# A nanobody against a cupin from Alcaligenaceae

The starting design is a nanobody (VHH) that lies across several strands and loops of a cupin from Alcaligenaceae, using its three CDR loops and part of its framework. Every structure and binding outcome described here is a computed prediction, with no affinity measurement behind it.

Target sequence: MTIQKFAQLEVPGLLGEKEVHPGSLGDVKAETRSLDVTIANRPGCETGFWECTPGSFPRTIKSGEIMHILAGAGSFQPEDGDKVNFAAGDTLFFPADTRGLWEIRETVRKLYVMV

Starting nanobody: QVQLQESGGGLVQPGGSLTLSCAASGYTPNFDIAGWFRQAPGKENEGVAAIFRYSGFRTYADSVKGRFTISRDNAKDTVYLRMNSLKPEDTAIYYCASWDDRRDGSSYYIYWGQGTQVTVSS

This is the structural model for those sequences.
């Protein structure tokens, strides 16, 4: 088993091919790239890095998720409750079955852990 | 296998109204999000509106807010787009889709309809 290290300057070069987020609203297409990280002996642990360019899209966070914002800025408008603004350095803890609207204003990179 | 079929498109004058329907046939998986997309001539496709199955929460592109209403009849497996105050800029092929976003920014399964033409001109 090997400790995996990801220097943040290297992460953009390790991300997969870009995709348009299927729920992108309007003529601004949010484009995503991700890198899934496999932790040995923990096959159920879904974690990795994600980048998203500016845009808006609906999202269901089914299993719950921890997100640490490494770069960028945006907001999440939950279906019930106040808008949550975030920027680099923030950490977001989403309960399971959270639904709402992402609004990415500056390209976001995050570490995510699905829980 | 699920299939999505749009209907209700046509030719309408500026300021007019249309209602699009998207009927699912076959087995309908438990997808949380349904939406409408459009592709105008010479442009890339764009998301118009989306609705959450469980909550009914609705979201819209800025260009259509206040003019378009998405709705859903779960008993009929049908999603609607009521379009009012239509403008020439709304001319496009309109597609419905249904998906489940199981990962950050990635859809696990996406089902697309075949499209219906909406033309807004005098």
């Amino acid at each position: 088993m090997t400790i995996q290290k990801f220097a943040q300057l290297e992460v953009p070069g390790l991300l997969g091919e870009k995709e348009v987020h299927p729920g992108s609203l309007g003529d601004v297409k949010a484009e995503t790239r991700s890198l899934d990280v496999t932790i040995a002996n923990r096959p159920g642990c879904e974690t990795g890095f994600w980048e998203c360019t500016p845009g808006s899209f609906p999202r269901t966070i089914k299993s719950g998720e921890i997100m640490h914002i490494l770069a960028g800025a945006g907001s999440f408008q939950p279906e019930d409750g106040d808008k949550v603004n975030f920027a680099a350095g923030d950490t977001l803890f989403f309960p399971a079955d959270t639904r709402g609207l992402w609004e990415i204003r500056e390209t976001v990179r995050k570490l995510y852990v699905m829980v | 296998q699920v299939q999505l079929q749009e209907s209700g498109g046509g030719l309408v004058q500026p300021g007019g109204s249309l209602t699009l329907s998207c009927a699912a046939s076959g087995y309908t998986p438990n997808f949380d999000i349904a939406g409408w997309f459009r592709q105008a001539p010479g442009k890339e496709n764009e998301g118009v509106a989306a609705i959450f199955r469980y909550s009914g929460f609705r979201t819209y592109a800025d260009s259509v807010k206040g003019r378009f209403t998405i709705s859903r009849d779960n008993a009929k497996d049908t999603v609607y787009l009521r379009m009012n105050s239509l403008k020439p800029e709304d001319t496009a092929i309109y597609y419905c889709a249904s998906w489940d976003d199981r990962r950050d920014g990635s859809s696990y399964y996406i089902y697309w309809g075949q499209g219906t033409q909406v033309t807004v001109s005098s």

Residues are numbered sequentially along each chain, not by an antibody scheme. In CDR1, Asp32 forms a salt bridge with target Arg99. In CDR2, Phe52 rests against target Pro58, Arg59 and Arg99, while Ser55 hydrogen-bonds to target Glu79. Framework Gly47 pairs with the backbone of target Ser24 and Gly26. CDR3 brings charged residues, including Asp101 and Asp104, which both form salt bridges with target Arg59.

## p.Asp104Ser + p.Tyr109Asn

Computed binding stays about level with the starting design, which is retained. Binder Asp104 pairs with target Arg59 and Lys110 but also lies near the like charge of target Glu65. Serine trades these interactions for a hydrogen bond to Lys110, so lost attraction may offset relieved repulsion. Binder position 109 makes no lasting contact in either form.

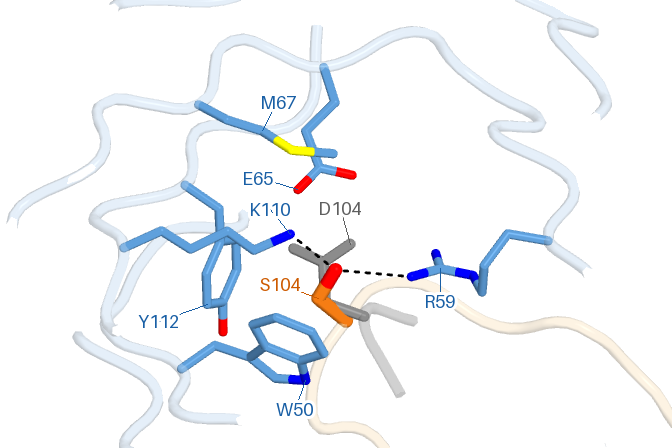
Binder p.Asp104Ser, with the old side chain gray, the new one orange, and target residues including Arg59, Glu65 and Lys110 blue. Throughout, dashed lines are the polar contacts of just the one model drawn; a bond that most other predictions lack is treated as absent in the text.

## p.Phe52Leu + p.Thr59Leu

This candidate underperforms in silico and is set aside. Binder Leu52 keeps target Arg99 and reaches Glu79, but leaves Pro58 and Arg59. Binder Leu59 adds packing against target Leu25 and Pro58, apparently too little to replace the broad face of the aromatic ring.

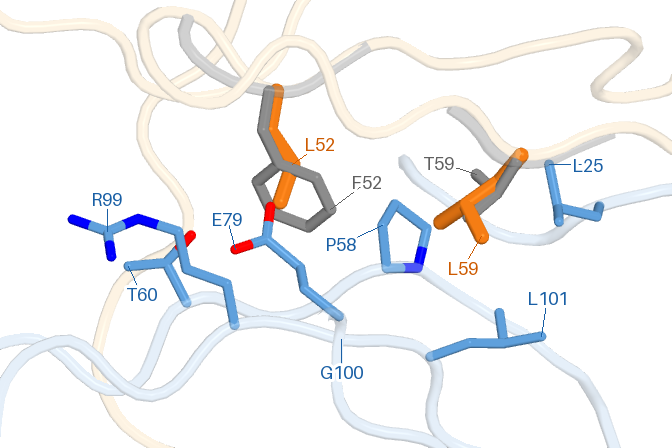
Binder p.Phe52Leu + p.Thr59Leu among target Leu25, Pro58, Glu79, Arg99 and Leu101.

## p.Arg58Ala + p.Asp104Gly

Predicted binding is stronger, making this the best design so far. Binder Gly104 gives up the aspartate's salt bridges and only grazes target Tyr112, while binder Ile33 gains contact with target Arg59. Removing a side chain near target Glu65 may let the loop settle more comfortably. Binder position 58 has no persistent contact before or after, though an indirect contribution cannot be excluded.

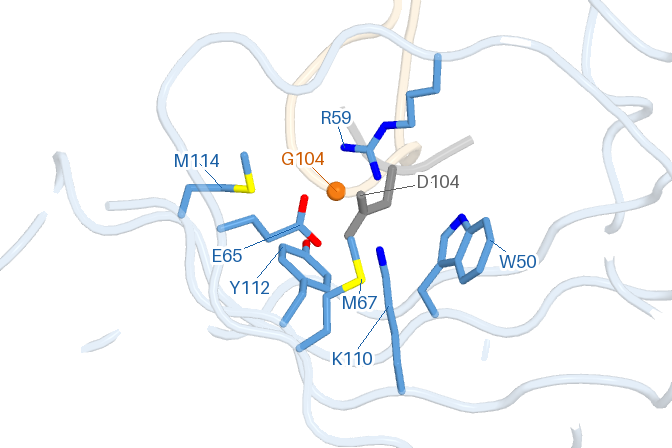
Binder p.Asp104Gly beside target Trp50, Arg59, Glu65, Lys110 and Tyr112.

## p.Ser55Asn + p.Gly104Leu

The pair is expected to reduce affinity and is not kept. Binder Asn55 preserves the hydrogen bond to target Glu79, and binder Asp101 gains a salt bridge to target Arg59. Binder Leu104, however, finds no stable partner, so it may constrain the loop without burying its hydrophobic surface.

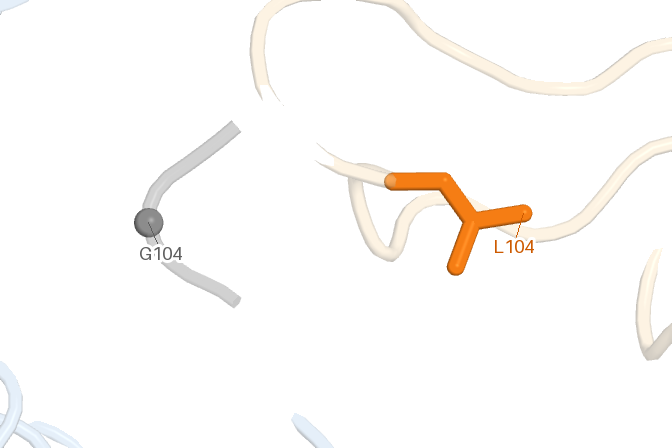
Binder p.Gly104Leu, with the old binder laid onto the new pose and no target residue near enough to draw.

## p.Ala50Lys + p.Tyr54Phe + p.Phe57Leu

Computed binding goes down sharply, and the mutations are dropped. The candidate cannot be placed reliably, so only the earlier contacts offer clues. Binder Ala50 lies at the edge of target Leu25 and Pro58, a nonpolar setting that probably suits a long, charged lysine poorly. The other mutations alter binder rings that meet target Arg99 and Glu79, and may share the blame.

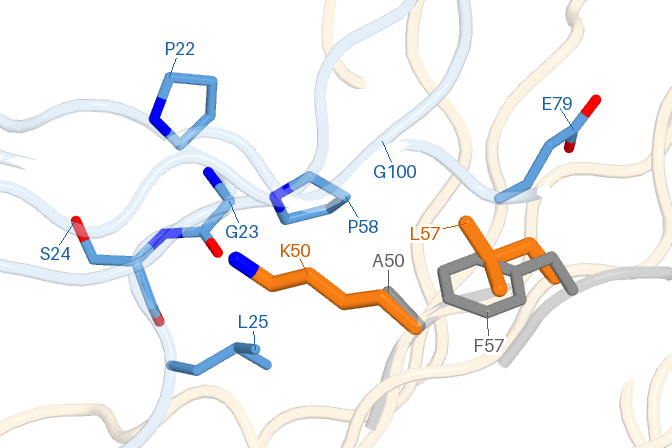
Binder p.Ala50Lys + p.Phe57Leu laid onto the earlier pose, near target Leu25, Pro58 and Glu79.

## p.Ile33Val + p.Ser55Ala

The calculation strongly disfavors these small truncations, and neither is retained. Binder Ile33 packs against target Pro58 and Arg59, whereas valine merely brushes Pro58 and Thr60. Binder Ala55 lacks the hydroxyl that bonds to target Glu79, and binder Asp32 loses its packing against target Arg99. Loosening CDR1 and CDR2 together may explain the size of the drop.

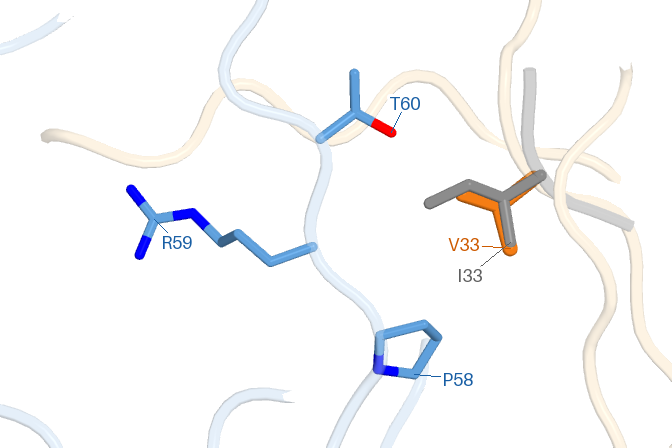
Binder p.Ile33Val facing target Pro58, Arg59 and Thr60.

## p.Arg103Pro + p.Tyr108Pro

Predicted binding hardly moves, so the best design so far stands. Binder Pro103 exchanges a salt bridge with target Glu46 for packing against that residue and target Met114, plausibly an even trade. Binder Pro108 covers target Pro22 as the tyrosine does, suggesting that this contact needs no aromatic ring.

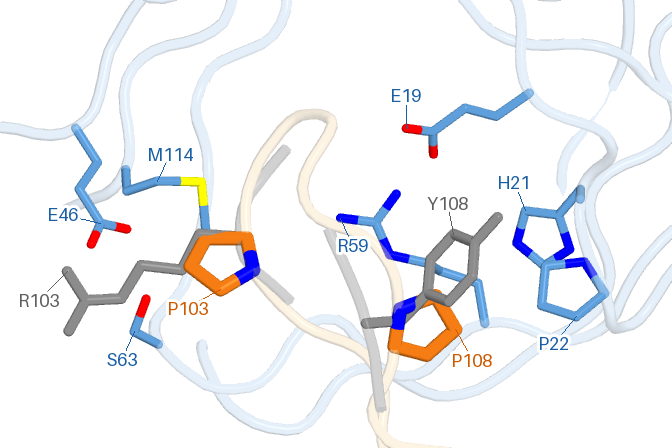
Binder p.Arg103Pro + p.Tyr108Pro with target His21, Pro22, Glu46 and Met114.

## p.Gly105Gln + p.Tyr108Pro

Computed binding goes up, and both mutations are carried forward. Where glycine has no lasting contact, binder Gln105 lies against target Trp50 and Tyr112 and hydrogen-bonds to Glu65 and Lys110. Its neutral amide can donate to the acid and accept from the amine. Binder Pro108 now touches target His21 as well as Pro22. Glutamine looks the likelier contributor, since the proline brings no net gain in the previous candidate, but neither is tested alone.

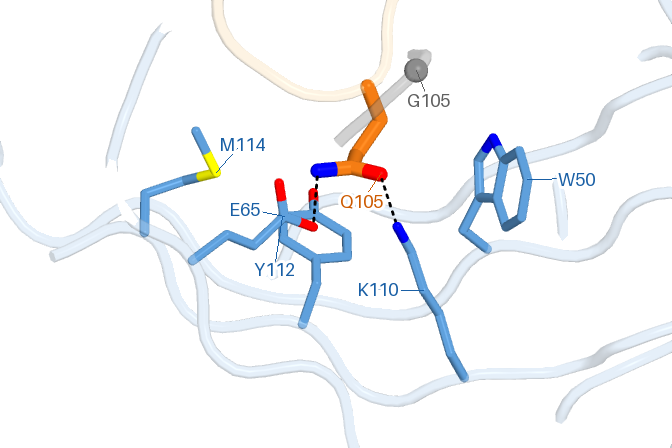
Binder p.Gly105Gln among target Trp50, Glu65, Lys110 and Tyr112.

## p.Ala50Thr + p.Phe52Lys

Predicted binding is far weaker, and the candidate is discarded. No dependable model of the complex emerges. In the best design so far, binder Phe52 spans target Pro58, Arg59, Arg99 and Gly100. Lysine would remove that ring and bring positive charge near the arginines, while binder Thr50 might crowd target Pro58.

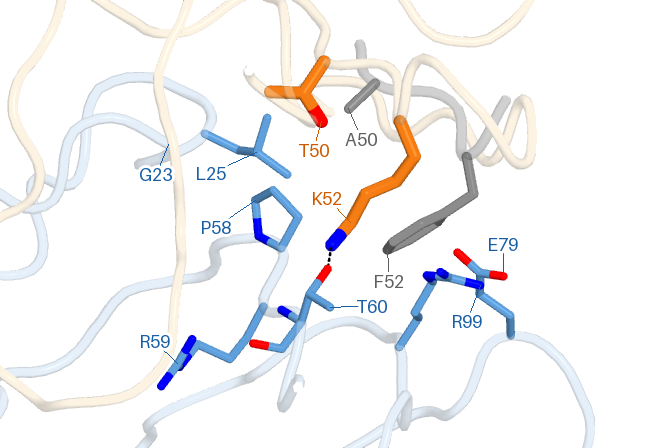
Binder p.Ala50Thr + p.Phe52Lys with target Leu25, Pro58, Arg59 and Arg99.

## p.Ile33Thr + p.Gly104Ala

The calculation shows no clear preference, and neither mutation is adopted. Binder Ala104 keeps the glycine's backbone hydrogen bond to target Arg59, so a methyl group seems to fit. Binder Thr33 only skims target Pro58 and Thr60, much as valine does. That tolerance hints that losing the binder's Ser55 hydroxyl matters more in the earlier p.Ile33Val + p.Ser55Ala candidate.

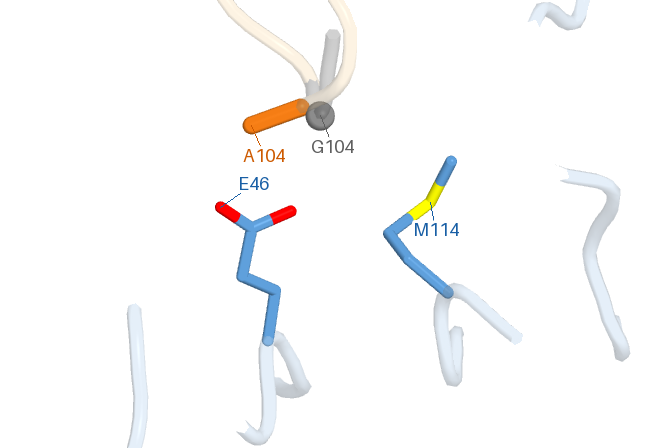
Binder p.Gly104Ala near target Glu46 and Met114.

## p.Arg102Leu + p.Pro108Tyr

This combination underperforms the best design so far in silico and goes no further. Binder Tyr108 retains its packing and adds a hydrogen bond to target His21. However, binder Leu102 loses the backbone hydrogen bond to target Arg59, and binder Asp101 loses its bond to the backbone of target Thr60. Either mutation could be shifting how CDR3 sits.

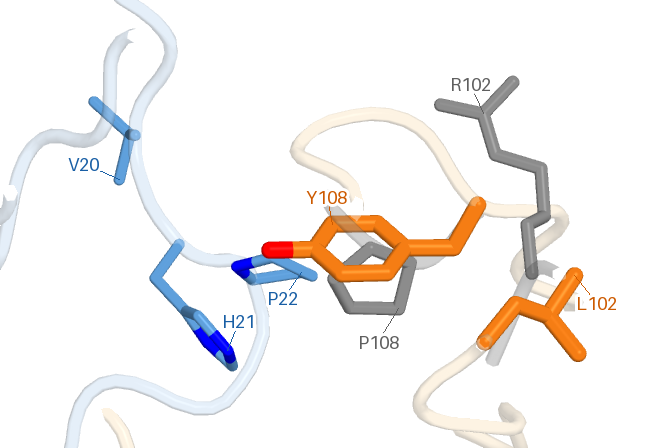
Binder p.Arg102Leu + p.Pro108Tyr with target Val20, His21 and Pro22, the old binder laid onto the new pose.

## p.Asp32Trp + p.Phe52Tyr + p.Pro108Thr

These mutations are expected to reduce affinity greatly, and none is kept. Binder Trp32 forfeits the aspartate's hydrogen bond to target Thr60 and salt bridge to Arg99, finding nothing stable in return. Binder Tyr52 bonds to the backbone of target Arg59 and Gly100 but packs less widely, and binder Thr108 loses target His21. With losses in every CDR, no single cause stands out.

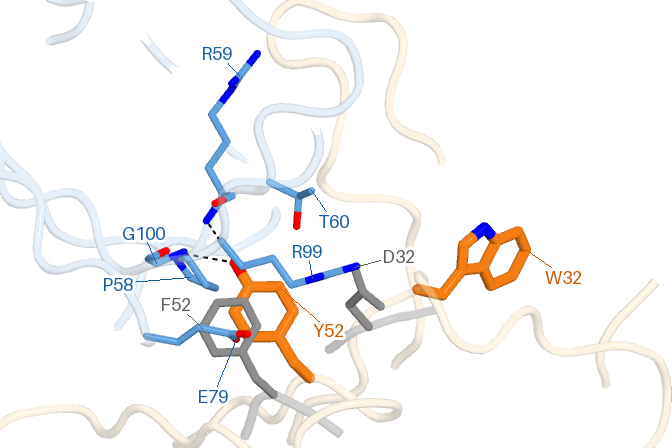
Binder p.Asp32Trp + p.Phe52Tyr around target Pro58, Arg59, Thr60, Arg99 and Gly100.

## p.Ile33Trp + p.Ser107Ala

Expected affinity is about the same, leaving the best design so far in place. Binder Trp33 maintains its packing and hydrogen-bonds to target Thr60, while binder Asp32 gives up its bonds to target Thr60 and Arg99 for a salt bridge with Lys62. Binder Ala107 moves from target Pro22 to His21 and bonds through its backbone to Glu19. Gains and losses appear to cancel.

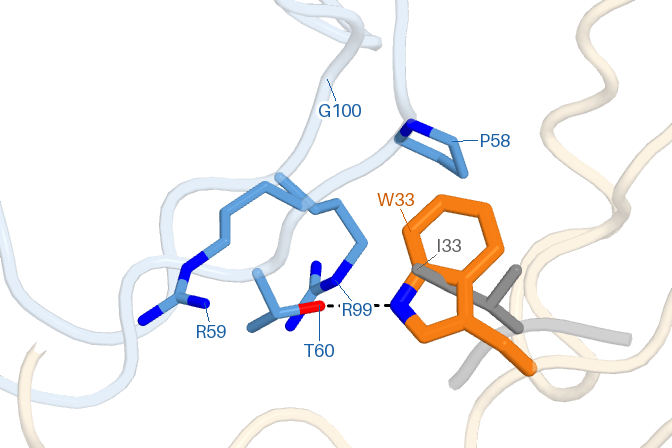
Binder p.Ile33Trp beside target Pro58, Arg59, Thr60 and Arg99.

## p.Gln105His + p.Ser106Gly

Computed binding holds steady, and the pair is not taken up. Binder His105 reproduces the glutamine's packing against target Trp50 and Tyr112 and its hydrogen bonds to Glu65 and Lys110, consistent with imidazole also offering a donor and an acceptor. Binder Gly106 loses a backbone bond to target Arg59 at no evident net cost.

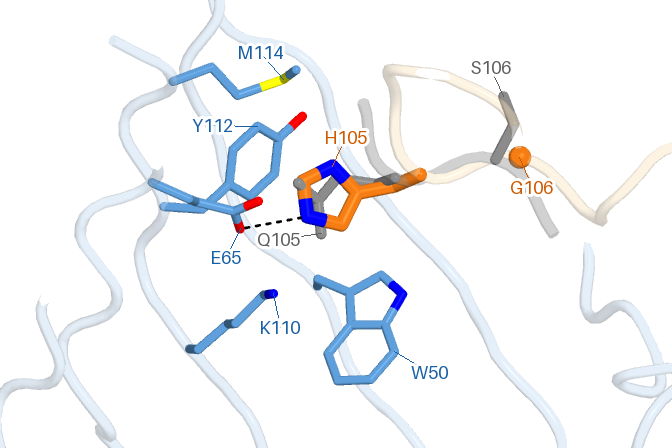
Binder p.Gln105His + p.Ser106Gly with target Trp50, Glu65, Lys110 and Tyr112.

## p.Ser55His + p.Ser107Arg + p.Pro108Glu

This candidate is heavily disfavored by the calculation and is dropped. Binder Arg107 loses contact with target Pro22, and binder Glu108 only grazes the His21 and Pro22 rings that proline covers. Charged side chains probably match this surface poorly. Binder His55 also switches its hydrogen bond from target Glu79 to Arg99, against which binder Asp32 no longer packs.

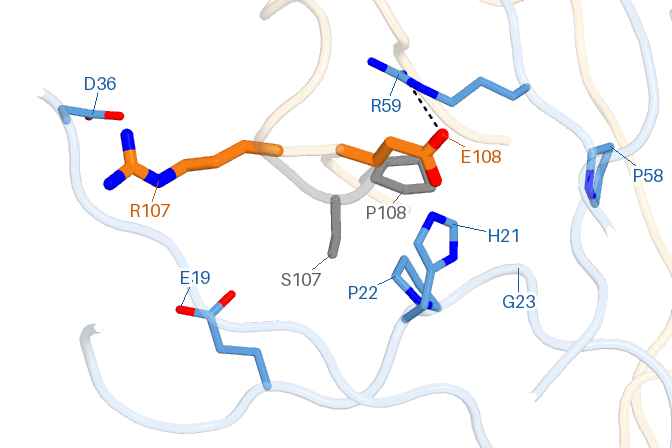
Binder p.Ser107Arg + p.Pro108Glu near target Glu19, His21, Pro22 and Gly23.

## p.Phe57Trp + p.Ser106Arg + p.Ser107Leu

Together these mutations are expected to enhance affinity, and all enter the best design so far. The larger ring of binder Trp57 keeps target Gln77 and Glu79 and extends to Gly100 and Leu101. Binder Leu107 covers target Glu19 and His21 in addition to Pro22, while binder Arg106 preserves the backbone bond to target Arg59. Broader packing at both sites plausibly outweighs the contacts that binder Ile33 loses.

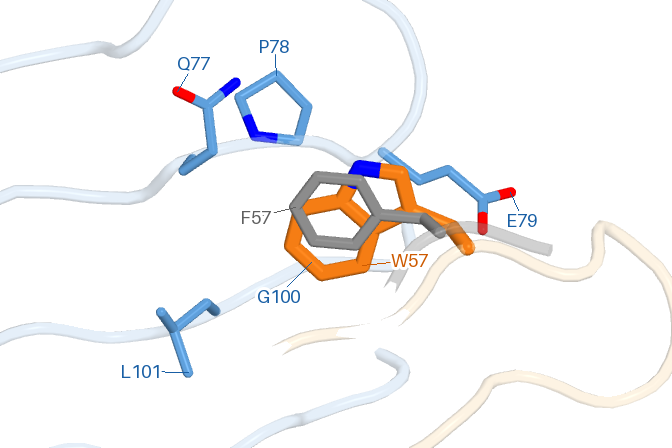
Binder p.Phe57Trp against target Gln77, Pro78, Glu79, Gly100 and Leu101.

## p.Arg103Lys + p.Arg106Val

Predicted binding is weaker, so both arginines stay. Binder Lys103 keeps the salt bridge with target Glu46 but loses the arginine's hydrogen bond and packing with target Ser63. Binder Val106 loses the backbone bond to target Arg59, as do binder Arg102 and Gly104. A β-branched valine may reshape the loop, although the lysine could also contribute.

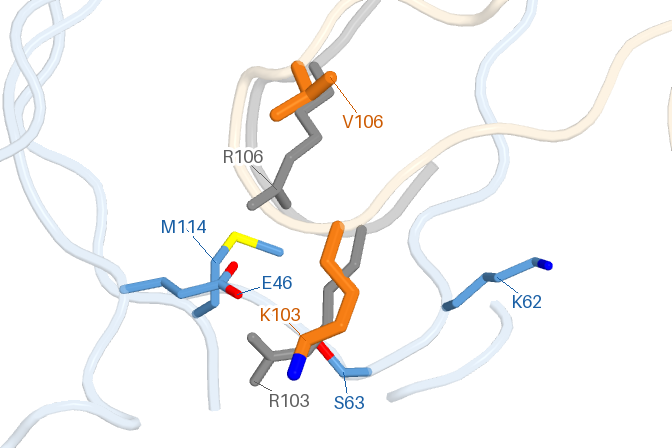
Binder p.Arg103Lys + p.Arg106Val with target Glu46, Lys62, Ser63 and Met114.

## The resulting design and what the target asks for

The best design overall carries p.Phe57Trp + p.Arg58Ala + p.Asp104Gly + p.Gly105Gln + p.Ser106Arg + p.Ser107Leu + p.Tyr108Pro. Its predicted binding is far stronger than that of the starting design, and its interface is modelled with confidence.

Final nanobody: QVQLQESGGGLVQPGGSLTLSCAASGYTPNFDIAGWFRQAPGKENEGVAAIFRYSGWATYADSVKGRFTISRDNAKDTVYLRMNSLKPEDTAIYYCASWDDRRGQRLPYIYWGQGTQVTVSS

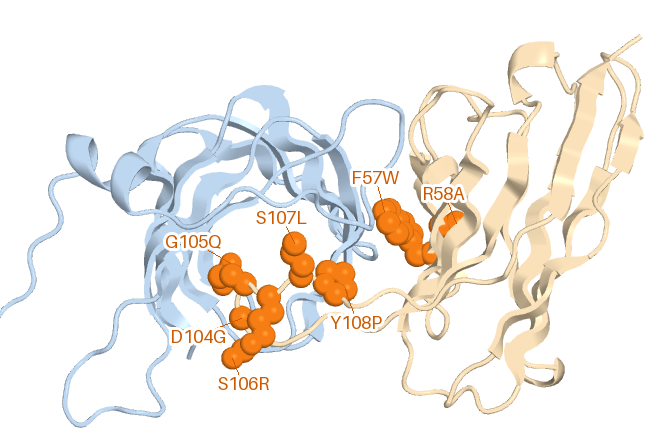
The whole final complex, with the target pale blue, the binder pale orange and side chains that differ from the start as orange spheres.

Because the mutations come in groups, preferences at single positions remain inferences. In CDR2, the predictions favor phenylalanine at 52 against target Pro58, Arg59 and Arg99, serine at 55 to bond with target Glu79, and a broad aromatic at 57 reaching target Leu101. Binder Asp32 and the backbone of framework Gly47 provide polar anchors in both the starting and final designs, while binder position 33 is comparatively permissive.

In CDR3, the predictions favor a loop that presents its backbone to target Arg59, with glycine or alanine at 104. They prefer arginine at 103 for target Glu46 and Ser63, and glutamine or histidine at 105 to bridge target Glu65 and Lys110. Nonpolar residues at binder positions 107 and 108 suit target His21 and Pro22.

The calculations disfavor binders with lysine at 50 or 52, charged residues at 107 and 108, a bulky residue at 104, or a replacement for Ser55, along with changes that broadly strip the CDR3 backbone of its bonds to target Arg59.